Q: How does a nanobody grip a site where helices and loops mix acidic side chains, exposed backbone and hydrophobic patches? The target is a MAE-28990/MAE-18760-like HEPN domain-containing protein from Alphaproteobacteria.

Target sequence: MRHDRIPDDLKRLAFEFFYWFSRFEFALKEARYLKSTEEGAKAEVSWDLFIEMNRDGYHLTPAGQALIDAKPQRQIVGDGELAFRDVGFNAGATDLERVVRLANTVRNNLFHGGKHGSDYWDEPNRMRDLLTTAIKAIDDLAAQAGLQGDYERYY

Starting nanobody: EVQLVESGGGVVQPGGSLRLSCAASGFTDAIRAMYWYRQAAGIERELIASIANNGYINYVDSVKGRFTISRDNSENTMYLQMNSLRAEDTGLYYCAALLLSRLLGAPAKYWGQGTLVTVSS

Here is the predicted structure of the unmutated complex.
């Protein structure tokens, strides 16, 4: 679907989702949830480190549960063409891991152009619910991890 | 150099109360969150309560309504008020803190040595 055919409220929700996801990544980097802390290394978020350090204190919220129940799919290489599959989790995956991975799946599907074989833009009510839910789940992650100061900071 | 020191453990009868303290010292970084864990004999250490720097509090179901976590920001001290104690609350109680280093290092969790709580008739 061309971007000029996307309903305005979905465009606004997609922008808000990218904005708050970016704010969350900024807060994670400020807190040194990084793949490397070596000088000169690229400042990349370590989602694994964030999950490891915060899973004990995380309590699953209604938005987190709703994101898990929505089961956003990831794009994979299929037989002869691209396909979509559920996000798989290892045995013993915690609620925090599930919420973090699914929030990242939502971001990846929006940012990297999952327009073919994706239901994102063809099901506007599902998309409104998914984006609204993912934004709230990210807010909850930042709050429970004590990252609200950097997450909500202006400029 | 970072130290967490638990105190307040002891022997108490079922239905009794204890108040645990965790004094934190030696920090150069902000404490993001503090935690109480307990370990009964032969069982893995379990989280029982946590408090984040923004005041967000969590409890496991087995202690809700009986235990209250709190923090005195001026003294970097965390407390656990334990009421209506049961035999199954017996164990070694550990304090832990998650520190956030914005300047020099990765996030790290630090542990105390533990304080023993025995609930026996």
């Amino acid at each position: 679907m061309r971007h000029d055919r996307i309903p305005d409220d979905l465009k606004r929700l997609a922008f808000e989702f990218f904005y708050w996801f970016s704010r969350f990544e900024f807060a994670l980097k400020e807190a040194r949830y990084l793949k490397s802390t070596e000088e000169g290394a690229k400042a990349e978020v370590s989602w694994d480190l964030f999950i490891e350090m915060n899973r004990d204190g995380y309590h699953l919220t209604p938005a987190g549960q709703a994101l898990i129940d929505a089961k956003p799919q990831r794009q994979i290489v299929g037989d002869g063409e691209l396909a979509f599959r559920d996000v798989g989790f290892n045995a013993g995956a915690t609620d925090l891991e599930r919420v973090v991975r699914l929030a990242n799946t939502v971001r990846n599907n929006l940012f990297h152009g999952g327009k073919h074989g994706s239901d994102y833009w063809d099901e506007p009510n599902r998309m409104r619910d998914l984006l609204t839910t993912a934004i709230k789940a990210i807010d909850d992650l930042a709050a429970q991890a004590g990252l609200q100061g950097d997450y909500e900071r202006y400029y | 150099e970072v130290q967490l020191v638990e105190s307040g453990g002891g022997v108490v009868q079922p239905g009794g109360s204890l108040r645990l303290s965790c004094a934190a010292s030696g920090f150069t970084d902000a404490i993001r969150a503090m935690y109480w864990y307990r370990q009964a004999a032969g069982i893995e250490r379990e989280l029982i309560a946590s408090i984040a720097n923004n005041g967000y509090i969590n409890y496991v179901d087995s202690v809700k309504g009986r235990f209250t976590i709190s923090r005195d920001n001026s003294e970097n001290t965390m407390y656990l008020q334990m009421n209506s104690l049961r035999a199954e609350d017996t164990g070694l109680y550990y304090c832990a803190a998650l520190l956030l280093s914005r300047l020099l290092g990765a996030p790290a969790k630090y542990w105390g040595q533990g304080t023993l709580v025995t609930v026996s008739s």

A: It has to fit the nonpolar surface while giving buried polar groups a partner. All structures and binding effects here are computed predictions, not measurements. Numbering runs sequentially along each chain, without an antibody scheme.

Q: The starting nanobody is the incumbent, the design to beat. What does its CDR2 substitution Asn58Asp do to predicted binding?

A: Decline. Asn58 hydrogen-bonds to the backbone of target Gly57 and rests against target His59, whereas the variant cannot be placed reliably. A negative charge may be unwelcome near the target's Asp56.

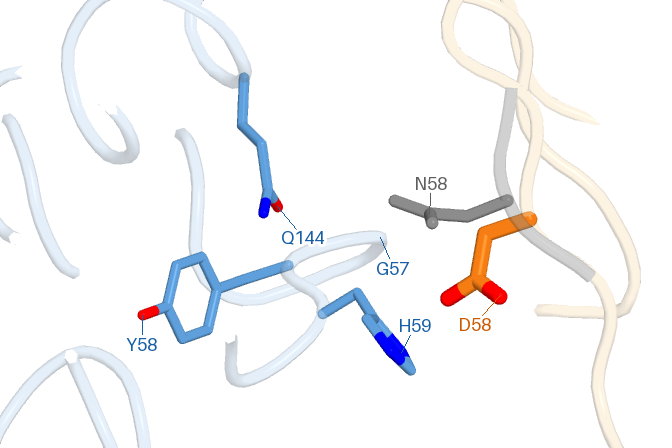
Asn58Asp, with the old side chain gray, the new one orange, and target Gly57, Tyr58, His59 and Gln144 blue. These views use one predicted model apiece and draw its polar contacts as dashes; the text goes by what most predictions agree on, which may be fewer bonds.

Q: Does Tyr56Phe, also in CDR2, gain or lose affinity against the incumbent?

A: It loses predicted affinity. Tyr56 lies against target Gln144 and hydrogen-bonds to it. The variant's pose is uncertain, but phenylalanine lacks only the hydroxyl, suggesting that this bond matters.

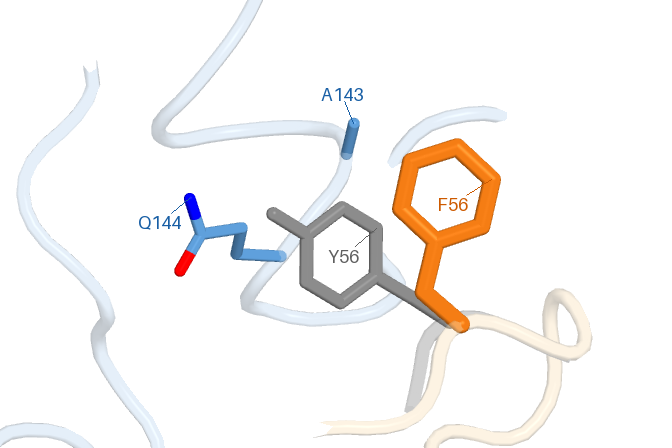
Tyr56Phe overlaid on the earlier pose, beside target Ala143 and Gln144.

Q: Does Leu98Phe in CDR3 make the nanobody bind better?

A: No, it is predicted to bind worse. Leu98 makes a hydrophobic contact with target Met53, and no dependable complex emerges with phenylalanine. The rigid ring may be too bulky.

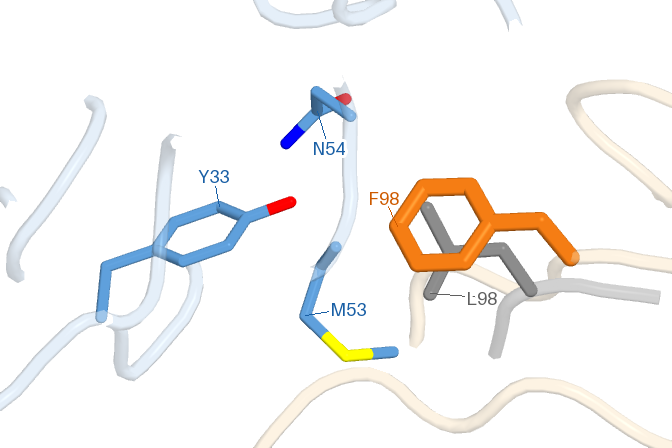
Leu98Phe with target Tyr33, Met53 and Asn54.

Q: What is the binding consequence of Gly105Pro in CDR3?

A: A large predicted improvement, making this the incumbent. Glycine only grazes target Arg32, and proline grazes that residue and target Thr37, so contacts do not explain the gain. Proline restricts the backbone and may hold the loop in a useful shape.

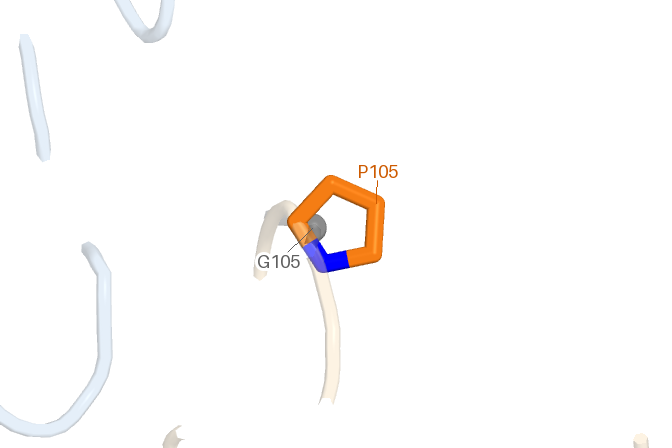
Gly105Pro, with no target residue near enough to draw.

Q: With Pro105 carried forward, does Leu98Tyr gain or lose affinity?

A: It loses heavily in the prediction. Leucine's fit against target Met53 gives way to an unresolved binding mode. As with phenylalanine, ring size is a plausible cause, and the hydroxyl could be costly to bury.

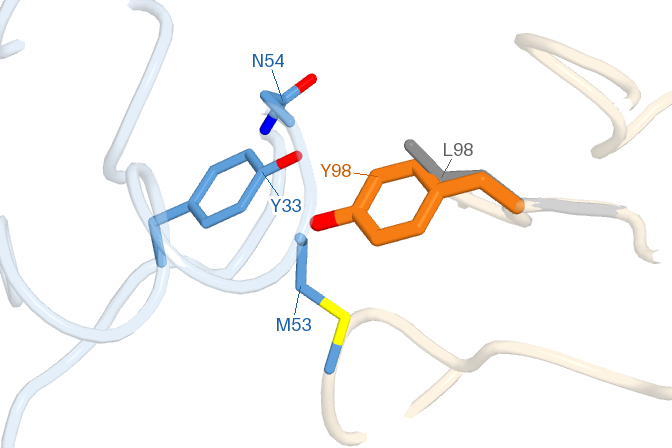
Leu98Tyr overlaid on the earlier pose, with target Tyr33, Met53 and Asn54.

Q: Does Ser101Asn in CDR3 improve binding?

A: No, computed binding is worse. Both residues merely brush target Arg32, so the contacts leave the decline unexplained.

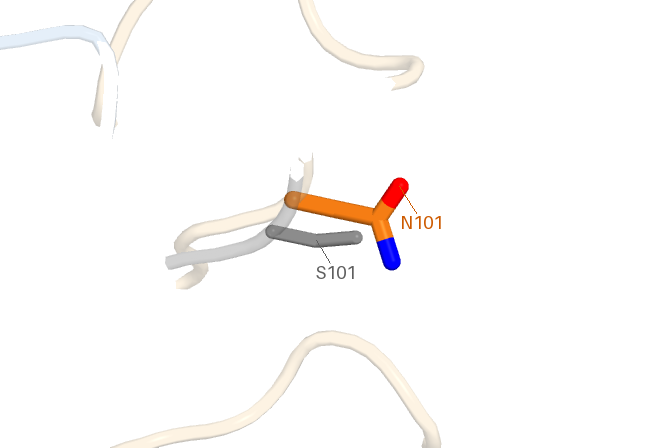
Ser101Asn, with no target residue within drawing range.

Q: Briefly, what follows from Leu98Gly?

A: A steep decline in predicted binding. Glycine removes the side chain that meets target Met53, and the complex cannot be modelled with confidence. Together with the aromatic trials, this suggests a space that needs filling with something leucine-sized.

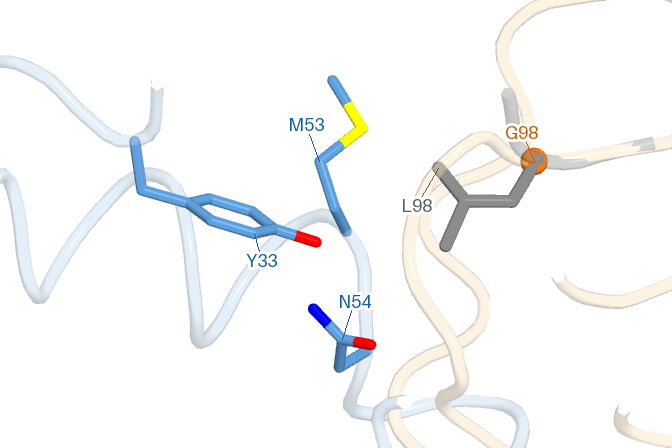
Leu98Gly superposed on the earlier pose, near target Tyr33, Met53 and Asn54.

Q: Does affinity rise or fall with Tyr35Arg in CDR1?

A: It is predicted to fall sharply. Tyr35 has only glancing contact with target Met53 and Gly57, and the variant has no trustworthy pose. Such light contact explains little, though the ring may support the nanobody's own loops.

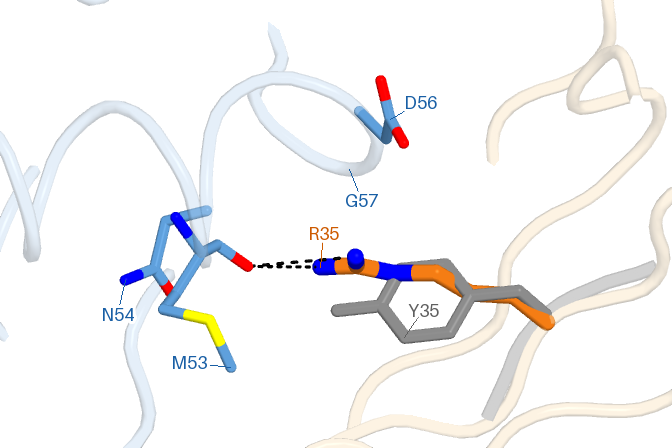
Tyr35Arg with target Met53, Asn54, Asp56 and Gly57.

Q: Does Leu100Asp in CDR3 bind the target better?

A: Yes, predicted binding goes up, and this becomes the incumbent. Leucine leans on target Tyr33; aspartate keeps that contact, hydrogen-bonds to the tyrosine and also meets target Ala31. Elsewhere, binder Arg32 gains contact with target Leu147, and binder Arg102 forms a backbone-to-backbone hydrogen bond with target Glu30. The benefit may therefore be spread across the interface.

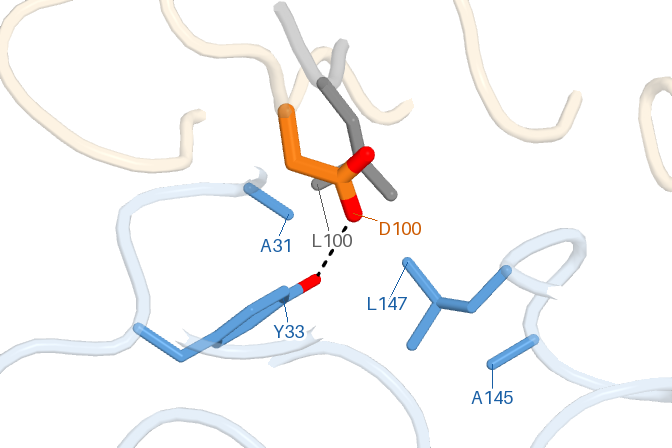
Leu100Asp with target Ala31, Tyr33, Ala145 and Leu147.

Q: What is predicted for binding when that position changes again, with Asp100Ala?

A: Improvement. Alanine takes over in the incumbent, keeping the contact with target Ala31 but giving up both interactions with target Tyr33. Binder Asn53 gains a hydrogen bond to the backbone of target Gly146, and binder Asn58 gains one to target Gln144. Binder Arg32 leaves target Leu147, and binder Arg102 loses a salt bridge to target Glu30. Aspartate's hydrogen bond thus seems dispensable. Each step from leucine to aspartate to alanine reduces size, which may let the nanobody settle better.

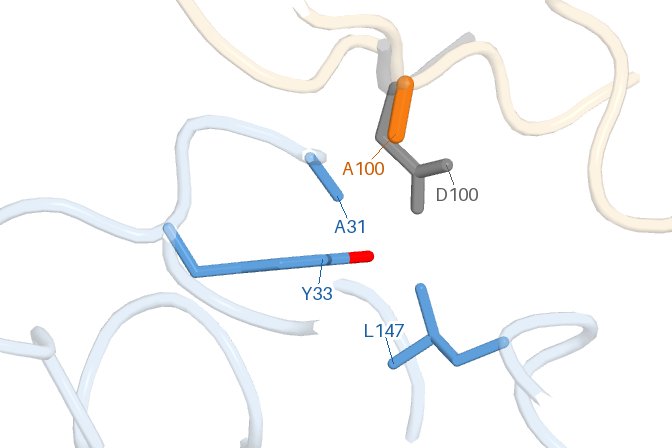
Asp100Ala with target Ala31, Tyr33 and Leu147.

Q: With Ala100 and Pro105 in place, does the nanobody's CDR1 substitution Arg32Tyr gain or lose affinity?

A: It loses modelled affinity. Arginine lies against target Gly146 and hydrogen-bonds to its backbone. Tyrosine does both, adding a bond to the backbone of target Gln144 and contact with target Ala145, while binder Arg102 gains salt bridges to target Glu30 and Asp150. However, binder Asn53 loses its hold on target Gly146, and binder Asn58 its bond to target Gln144. Those CDR2 losses may outweigh the gains.

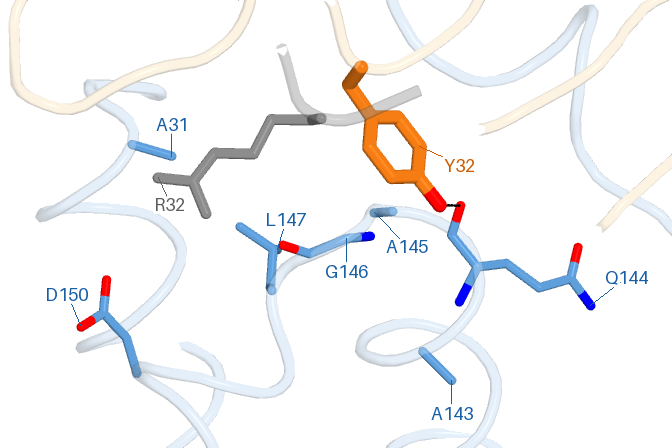
Arg32Tyr with target residues including Gln144, Ala145, Gly146 and Asp150.

Q: Does Pro107Leu in CDR3 strengthen binding?

A: No, predicted binding is far weaker. Pro107 nestles against target Arg32, Tyr33 and Leu49, while the leucine variant's placement is unclear. The compact ring probably supplies both a close fit and loop stiffness.

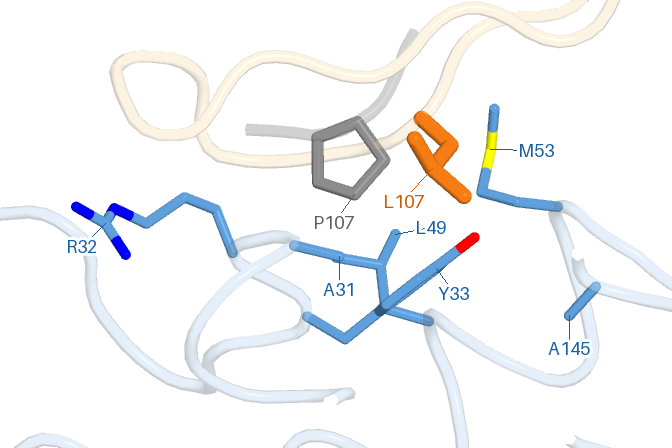
Pro107Leu with target residues including Arg32, Tyr33 and Leu49.

Q: What is the consequence of Ser101Asn on the present incumbent?

A: Essentially none for predicted binding, so serine stays. Either residue only skims target Glu30, Ala31 and Arg32. The same substitution fares worse in its earlier trial, so its effect may depend on the neighboring residue at position 100.

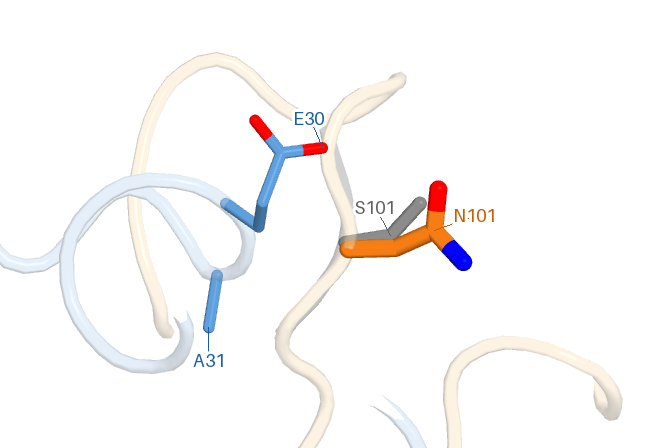
Ser101Asn beside target Glu30 and Ala31.

Q: Is affinity gained or lost with Arg102Glu in CDR3?

A: Much predicted affinity is lost. In the incumbent, Arg102 uses its backbone to hydrogen-bond with target Glu30 and Arg32. Glutamate could in principle do likewise, yet no convincing pose results. Arginine forms salt bridges with target Glu30 and Asp150 in related designs, so repulsion from those acids is a reasonable inference.

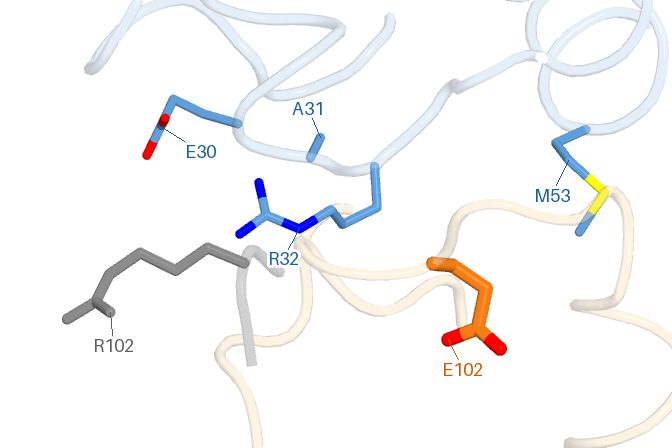
Arg102Glu overlaid on the earlier pose, with target Glu30, Ala31, Arg32 and Met53.

Q: Does Asn54His in CDR2 make the nanobody bind better?

A: No, predicted binding stays about the same, and the incumbent stands. Asparagine hydrogen-bonds to target Gln148 and the backbone of target Ala143. Histidine instead rests on that glutamine and bonds to the backbone of target Gly149. Other contacts shift too: binder Tyr37 now bonds to the backbone of target Asp56, binder Ala52 meets target Gln144, and binder Asn53 loses its bond to target Gly146. The exchanges appear to cancel.

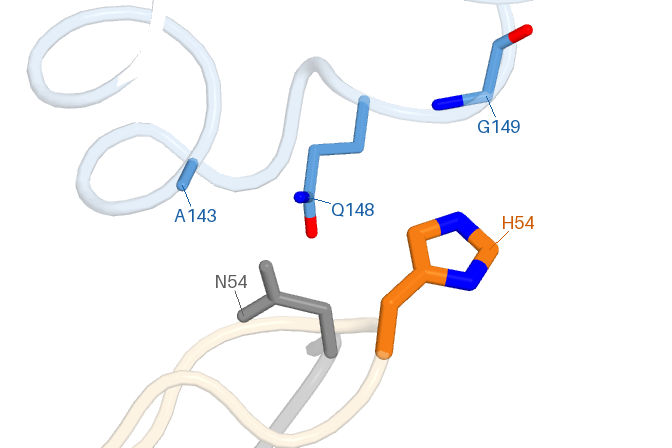
Asn54His with target Ala143, Gln148 and Gly149.

Q: How would you sum up the effect of Asn58His?

A: No appreciable change in expected binding, so asparagine stays. Histidine keeps the contact with target His59 but drops the hydrogen bonds to target Gly57 and Gln144, and binder Leu47 parts from target Asp56. Since those bonds seem expendable, aspartate's decline at this position more likely reflects its charge.

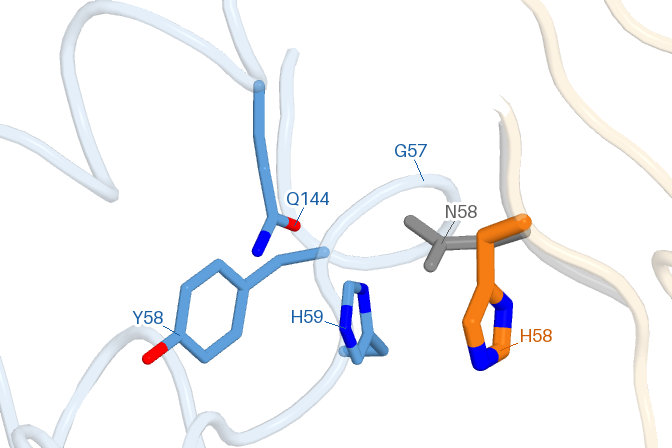
Asn58His with target Gly57, Tyr58, His59 and Gln144.

Q: Which design ranks highest overall?

A: The one carrying Leu100Ala and Gly105Pro relative to the start. It is predicted to bind far better than the starting nanobody, with a confidently modelled interface.

Final sequence: EVQLVESGGGVVQPGGSLRLSCAASGFTDAIRAMYWYRQAAGIERELIASIANNGYINYVDSVKGRFTISRDNSENTMYLQMNSLRAEDTGLYYCAALLASRLLPAPAKYWGQGTLVTVSS

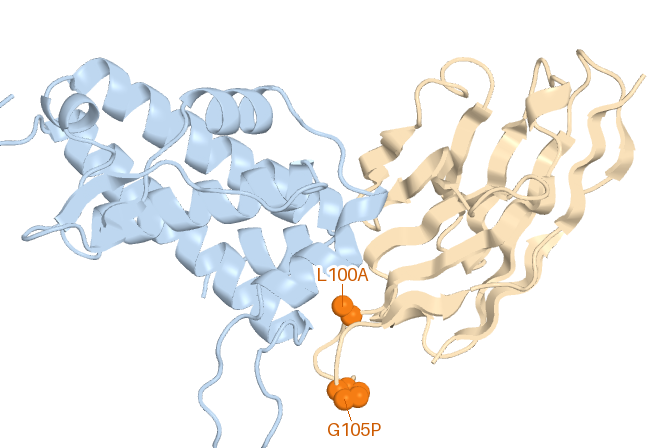
The final complex, with the target pale blue, the binder pale orange, and the Leu100Ala and Gly105Pro side chains as orange spheres.

Q: What does this target want from a binder?

A: The predictions favor a compact, probably stiff CDR3: leucine at 98 against target Met53, a small residue at 100 against target Ala31, proline at 105, and proline at 107 against target Arg32, Tyr33 and Leu49.

Around it, they favor polar partners. Binder Arg32 and Asn53 bond to the backbone of target Gly146, binder Tyr56 to target Gln144, and framework Tyr37 to target Asp56, while binder Arg102 suits its acidic surroundings. Binder positions 54 and 58 each accept asparagine or histidine.

In the binder, they disfavor aromatic rings or glycine at 98, negative charge at 58 or 102, tyrosine at 32, arginine at 35, leucine at 107, and losing the hydroxyl at 56.